# Engineering a nanobody against YjbR

The target is the YjbR protein from Micrococcales, or possibly one domain of it.

Target sequence: MTRNDRYEALRTALEQDPDLDVTAREGALFVRLTRFAFLEGDALAVRLPEGRADDLIERGIAELLRQDPELKARWVTIADTEDWSELAAEAHELASGHAPGNRS

Starting nanobody sequence: QVQLVQSGGGLVQAGGSLRLSCAASVRNFFAMKMGWYRQAPGKQRELVADIKGDGVTNYADSGKGRFTISRDNAKNTVYLQMNRLKPEDTAVYYCHARRLISDDGEAWGQGTQVTVSS

In silico complex, binder last:
Amino acid sequence: MTRNDRYEALRTALEQDPDLDVTAREGALFVRLTRFAFLEGDALAVRLPEGRADDLIERGIAELLRQDPELKARWVTIADTEDWSELAAEAHELASGHAPGNRS
Amino acid sequence: QVQLVQSGGGLVQAGGSLRLSCAASVRNFFAMKMGWYRQAPGKQRELVADIKGDGVTNYADSGKGRFTISRDNAKNTVYLQMNRLKPEDTAVYYCHARRLISDDGEAWGQGTQVTVSS
């Protein structure tokens, strides 16, 4: 199973759950208008809270993907596909809290 | 704090079928690896099947080809379809949930008896 196949499985699973409000467009995953994940080369890029991202980098699970230094969140890449579902869910959670019109 | 509530199970004749269900009370169900284990009297609890949030499955040899794990992320529910049941499948079946990266969130369902008569 290729890395692209694993990404497509992730995309499909997220899009099929209507409660998550996920759409795929322009090579990335969105909740409403907020981008939270995309495939960067062979790794999954996800946007996570700064503290979580820094912890994952320290543990060797993630690598920093360069982002605007004014952000309180960081884009990181995740090479091990076994980690993608859990971290994509965390990224979705962050993005859901920042989306316009979010009611809770 | 993950809570798992199981349903399904019961008595069935050999060759029959059952479907087990497990509903999870958790905010990020997609993040959870869900699974089914079973335990016969006097034996260790053993994996039957598990499934990740993206749908990737893993099956133990004992039920391979007869059992199918699936999940409905919209309903926070995991299923085990058991076909062509044998008396050897008689056990208490447990739903299991865990995260892979975080050390918290592991939970077990209450168990359901499956009894297969010859």

The binding site is largely helical. It combines nonpolar residues, including Leu10, Ala13, Leu14 and Leu87, with several arginines and an acidic stretch containing Glu82, Asp83, Glu86 and Glu93. Numbering is sequential along each chain and follows no antibody scheme.

All structures, and the effect of every change, are inferred from computation rather than measured. Each step alters the binder and is compared with the baseline, the best design so far.

1. Glu106→Asp shortens an acidic side chain in CDR3. Our model suggests that it has little effect on recognition of the target. Neither residue makes a consistent target contact, which may explain the tolerance, although binder Ala31 stops touching target Glu86. The baseline stands.

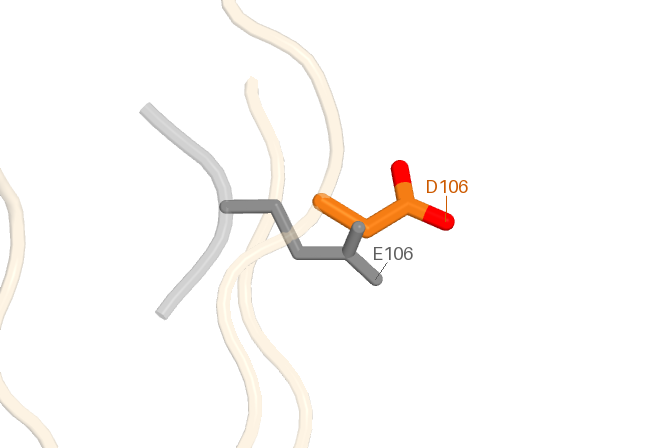
Glu106→Asp, with the old side chain gray and the new one orange; target residues, blue in close-ups, are too distant to appear here. Here and below, any dashes link polar atoms that lie close in one sampled model; only those that persist from model to model count as bonds in the text.

2. With Asp54→Asn in CDR2, predicted binding appears diminished. Aspartate forms a salt bridge with target Arg6, rests against Ala9 and Leu10, and shares a backbone hydrogen bond with Ser85. The variant cannot be placed reliably on the target. Because asparagine is similar in size but neutral, the missing charge is the likely cause. Asp54 stays.

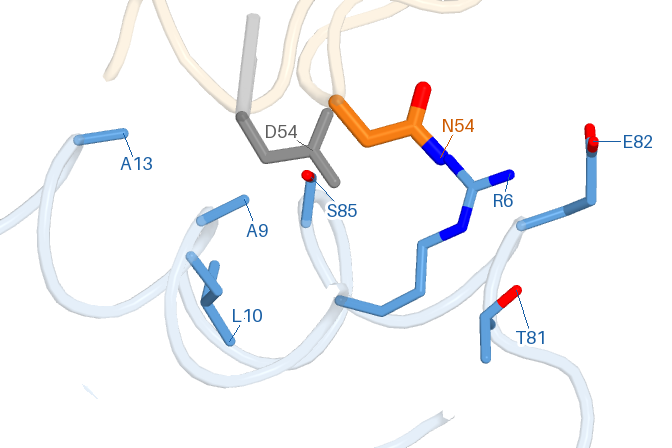
Asp54→Asn beside target Arg6, Ala9, Leu10 and Ser85.

3. The Gly53→Leu variant, also in CDR2, is expected to bind the target worse. Glycine only grazes target Ala13 and Ser85, and leucine leaves the binding geometry uncertain. There may be no room for a side chain, or the loop may need glycine's backbone freedom. The change is dropped.

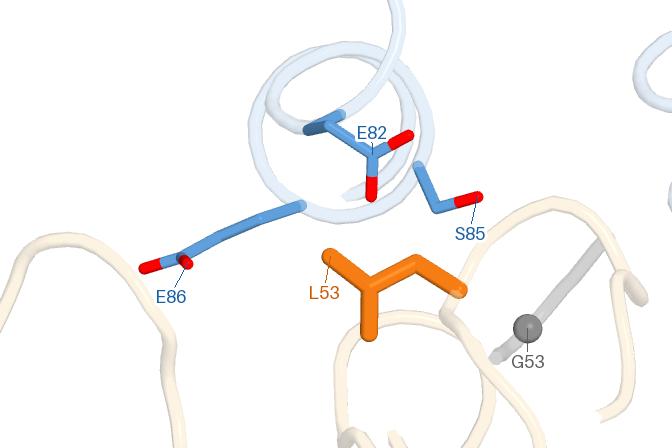
Gly53→Leu with target Glu82, Ser85 and Glu86.

4. Applied to CDR3, Ile101→Leu is predicted to be neutral for binding. Both isomers lie against target Asp83, Glu86 and Leu87 and make a backbone hydrogen bond to Glu86. Leucine reaches target Ile61 but gives up the bond to Arg59, while binder Asp54 and Ser102 lose backbone bonds to target Ser85 and Glu86, respectively. Gains and losses may cancel, and the baseline is unchanged.

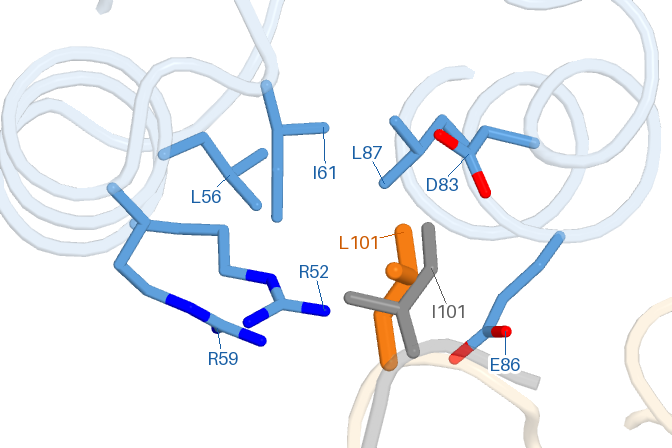
Ile101→Leu among target Arg59, Ile61, Asp83, Glu86 and Leu87.

5. For Ile101→Glu, the computed outcome for target engagement is a large loss. No dependable complex emerges. The change would put a negative charge where isoleucine meets target Asp83, Glu86 and Leu87, so repulsion and lost nonpolar packing are both plausible causes. It is discarded.

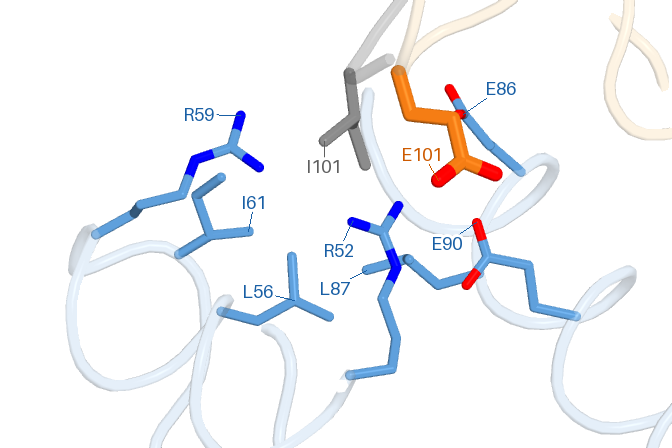
Ile101→Glu with target Arg59, Glu86, Leu87 and Glu90.

6. Leu100→His, in CDR3, has essentially no expected effect on affinity. Histidine preserves leucine's backbone hydrogen bond to target Glu86, adding contact with Glu82 and a hydrogen bond to Asp83. However, binder Arg99 loses its salt bridge to target Glu86, perhaps offsetting those gains. Leu100 remains.

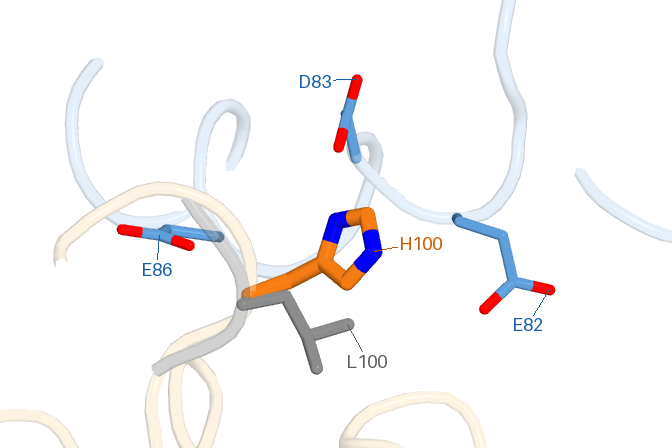
Leu100→His beside target Glu82, Asp83 and Glu86.

7. Our model suggests that Gly53→Asn greatly hinders recognition of the target. Glycine's light contact with target Ala13 and Ser85 gives way to an unresolved binding mode. Since polar and nonpolar replacements both fare badly, space or loop conformation probably matters more here than polarity. Gly53 is kept.

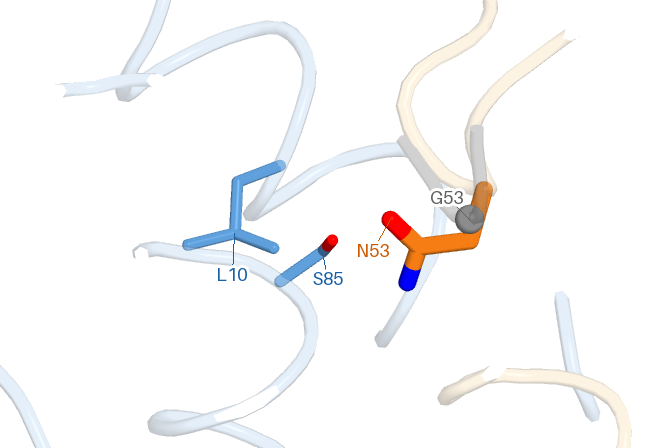
Gly53→Asn near target Leu10 and Ser85.

8. In the presence of Ile101→Tyr and Ser102→Gly, both in CDR3, modelled binding appears sharply diminished. The binder has no reliable placement. Tyrosine may crowd the space beside target Asp83 and Leu87, while glycine removes the hydroxyl that bonds to target Glu86 and may loosen the loop. Their effects cannot be separated, and neither is adopted.

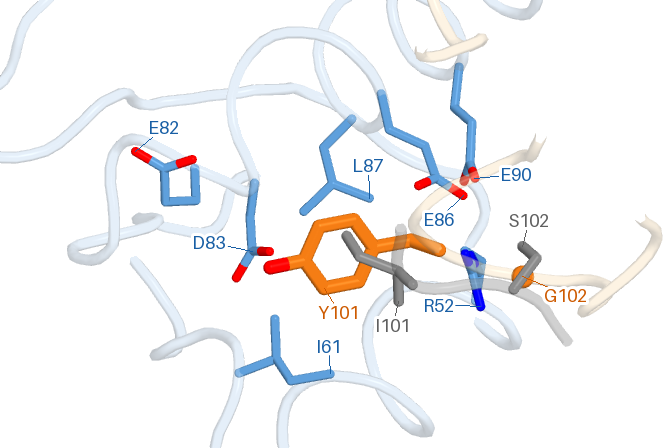
Ile101→Tyr and Ser102→Gly with target Arg52, Asp83, Glu86 and Leu87.

9. The CDR3 variant combining Ile101→Val and Glu106→Asp is predicted to bind better. Valine retains isoleucine's backbone hydrogen bonds to target Arg59 and Glu86 and its packing against Asp83, Glu86 and Leu87. Binder Ser102 gains a hydrogen bond to target Arg52. Asp106 still lacks a consistent contact and is neutral alone in step 1, so valine is the likelier contributor, perhaps letting the loop settle more closely. Both changes enter the baseline.

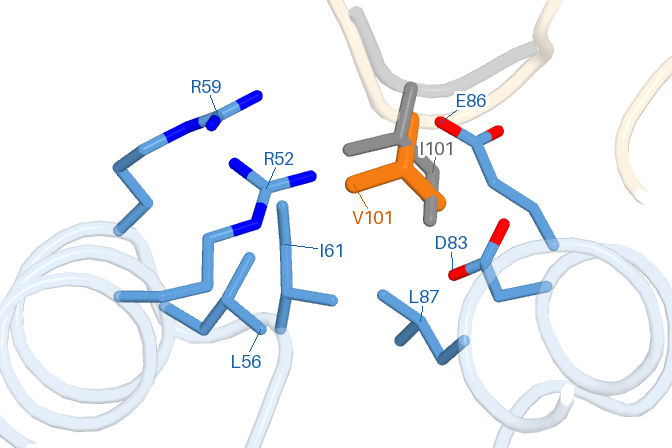
Ile101→Val among target Arg52, Arg59, Asp83, Glu86 and Leu87.

10. Applied to this baseline, Leu100→Phe is predicted to be strongly detrimental to binding. Leucine makes a backbone hydrogen bond to target Glu86, whereas the variant finds no convincing position. Histidine's earlier tolerance argues against a problem with rings as such. Phenylalanine's larger, nonpolar ring may suit the acidic surroundings poorly, but the contacts do not settle this. Leucine stays.

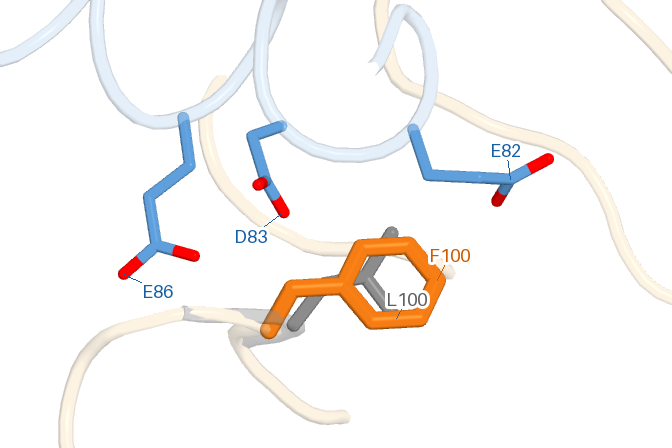
Leu100→Phe beside target Glu82, Asp83 and Glu86.

11. For Phe30→Ile in CDR1, the computed outcome for engagement is an improvement. Isoleucine keeps contact with target Ala13 and Leu14 but relinquishes Leu10 and Ser85. Elsewhere, binder Asn28 now touches target Ala89, binder Lys52 no longer sits near the like charge of target Arg6, and binder Arg99 loses a salt bridge to target Glu90. The smaller hydrophobic side chain may allow a better overall fit. Ile30 is carried forward.

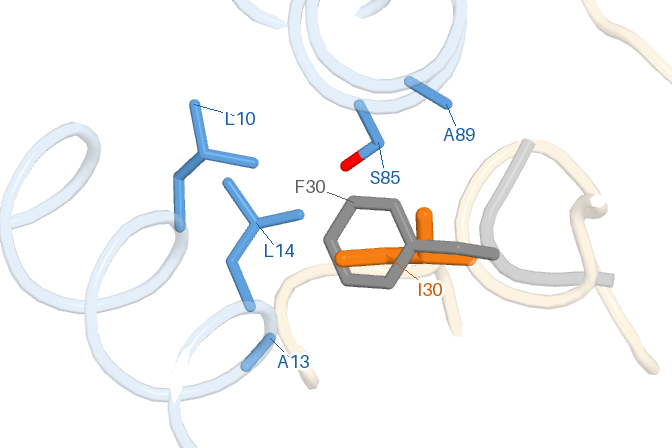
Phe30→Ile against target Leu10, Ala13, Leu14 and Ser85.

12. The expected effect on affinity of Arg27→Pro with Ile30→Ala, both in CDR1, is severely detrimental. The complex becomes poorly defined. Proline cannot reproduce arginine's salt bridge to target Glu93 and restricts the backbone, while alanine may be too short to cover target Ala13 and Leu14. Either change could be responsible, and both are rejected.

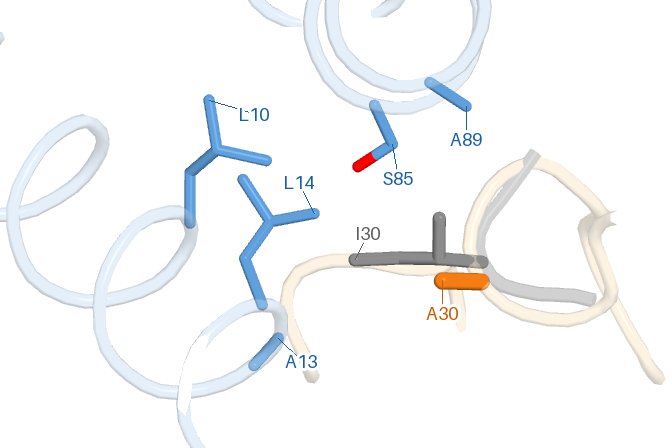
Ile30→Ala with target Leu10, Ala13 and Leu14.

13. Our model suggests that Lys52→Leu, in CDR2, greatly enhances recognition of the target. Leucine still rests on target Glu82, although lysine's salt bridge to it disappears. Binder Val56 gains contact with target Met1, and binder Leu100 with target Glu82, while binder Asn28 leaves target Ala89. Removing water from a charged group is costly, and this salt bridge may not repay that cost. Leu52 joins the baseline.

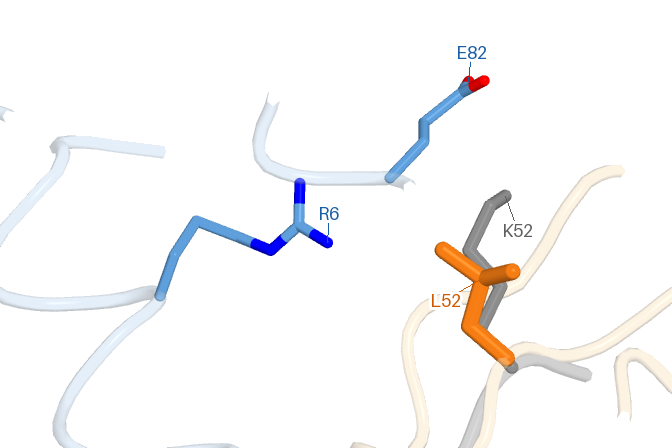
Lys52→Leu near target Arg6 and Glu82.

14. With Ile30→Trp, predicted binding appears much diminished. Tryptophan keeps contact with target Leu14 but leaves Ala13 and extends to Leu20, Ala88, Ala89 and His92. The new contacts do not themselves explain the loss. Taken with step 11, it suggests that bulky aromatics seat CDR1 less well than isoleucine, which is retained.

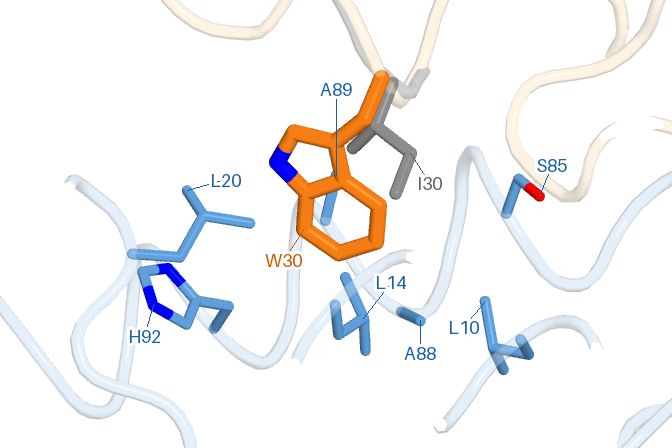
Ile30→Trp among target Leu14, Leu20, Ala88, Ala89 and His92.

15. The variant pairing Ala31→Phe in CDR1 with Arg99→His in CDR3 is expected to bind far worse. Both original residues touch target Glu86, and no trustworthy arrangement is found after their replacement. Phenylalanine may crowd the interface, while histidine largely removes a positive charge beside an acidic surface. Neither can be blamed individually, and the baseline holds.

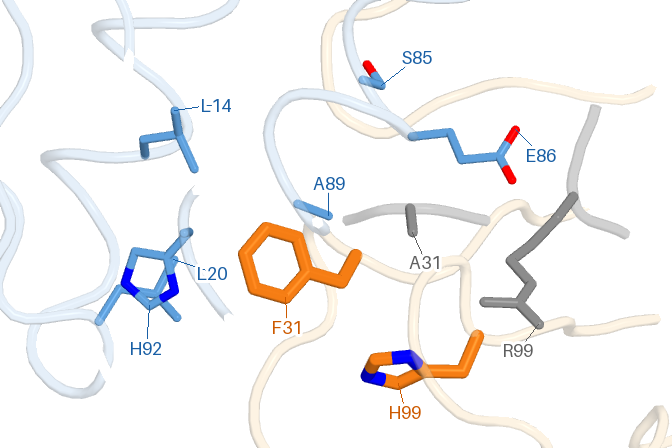
Ala31→Phe and Arg99→His with target Ser85, Glu86, Ala89 and His92.

16. Applied to CDR3, Val101→Trp is predicted to be highly detrimental to binding. Tryptophan keeps valine's contacts with target Asp83 and Glu86, hydrogen-bonds to Asp83, and trades packing against Leu87 for Leu56, Arg59 and Ile61. A backbone bond shifts from target Arg59 to Arg52. Meanwhile, binder Arg27, Val56 and Ser102 lose their respective links to target Glu93, Met1 and Arg52. Losses across all the CDRs suggest that the large ring displaces the binder. Val101 stays.

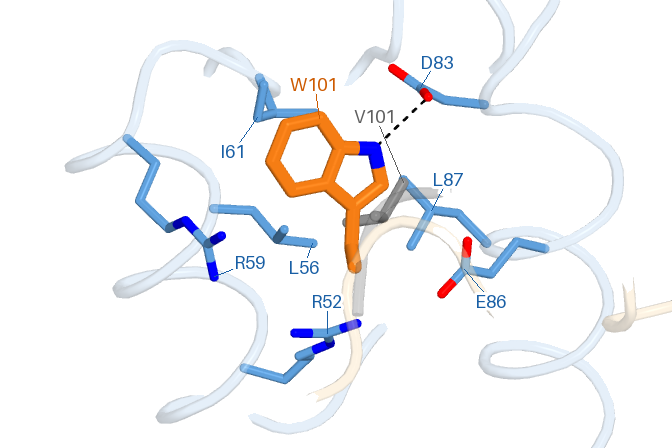
Val101→Trp among target Arg52, Leu56, Arg59, Ile61, Asp83 and Glu86.

The best design overall is the baseline from step 13. It carries Phe30→Ile, Lys52→Leu, Ile101→Val and Glu106→Asp, has a confidently modelled interface, and is predicted to bind far better than the starting nanobody.

Final sequence: QVQLVQSGGGLVQAGGSLRLSCAASVRNFIAMKMGWYRQAPGKQRELVADILGDGVTNYADSGKGRFTISRDNAKNTVYLQMNRLKPEDTAVYYCHARRLVSDDGDAWGQGTQVTVSS

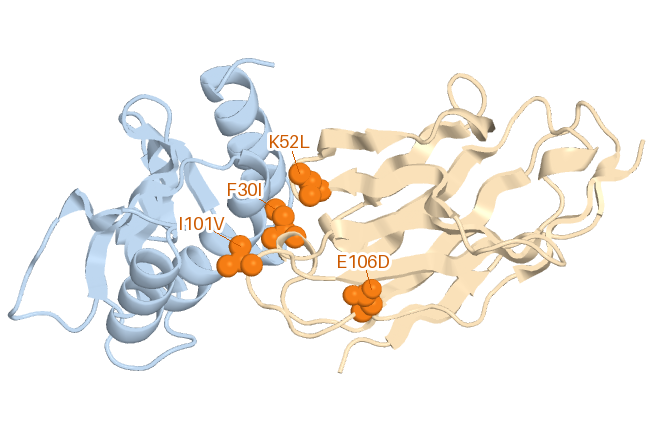
The final complex, with the target pale blue, the binder pale orange and side chains that differ from the start as orange spheres.

Against this target, the predictions favor a CDR3 whose residues 99 to 102 gather around target Glu86, secured by backbone hydrogen bonds and the hydroxyl of binder Ser102. Binder position 101 does best with a compact aliphatic side chain, probably valine. Position 100 accepts leucine or histidine, and position 106 either acidic residue.

In the other loops, they favor binder Ile30 against target Ala13 and Leu14, binder Leu52 against target Glu82, glycine at position 53, and binder Asp54 paired with target Arg6. Binder Arg27 and Asn28 hold target Glu93, though their individual importance is untested.

The predictions disfavor aromatics at binder position 30, leucine or asparagine at 53, loss of the charge at 54, phenylalanine at 100, and glutamate or tryptophan at 101. Overall, they point to moderately sized nonpolar side chains at the packing positions, fitted so that the polar contacts across the rest of the interface survive.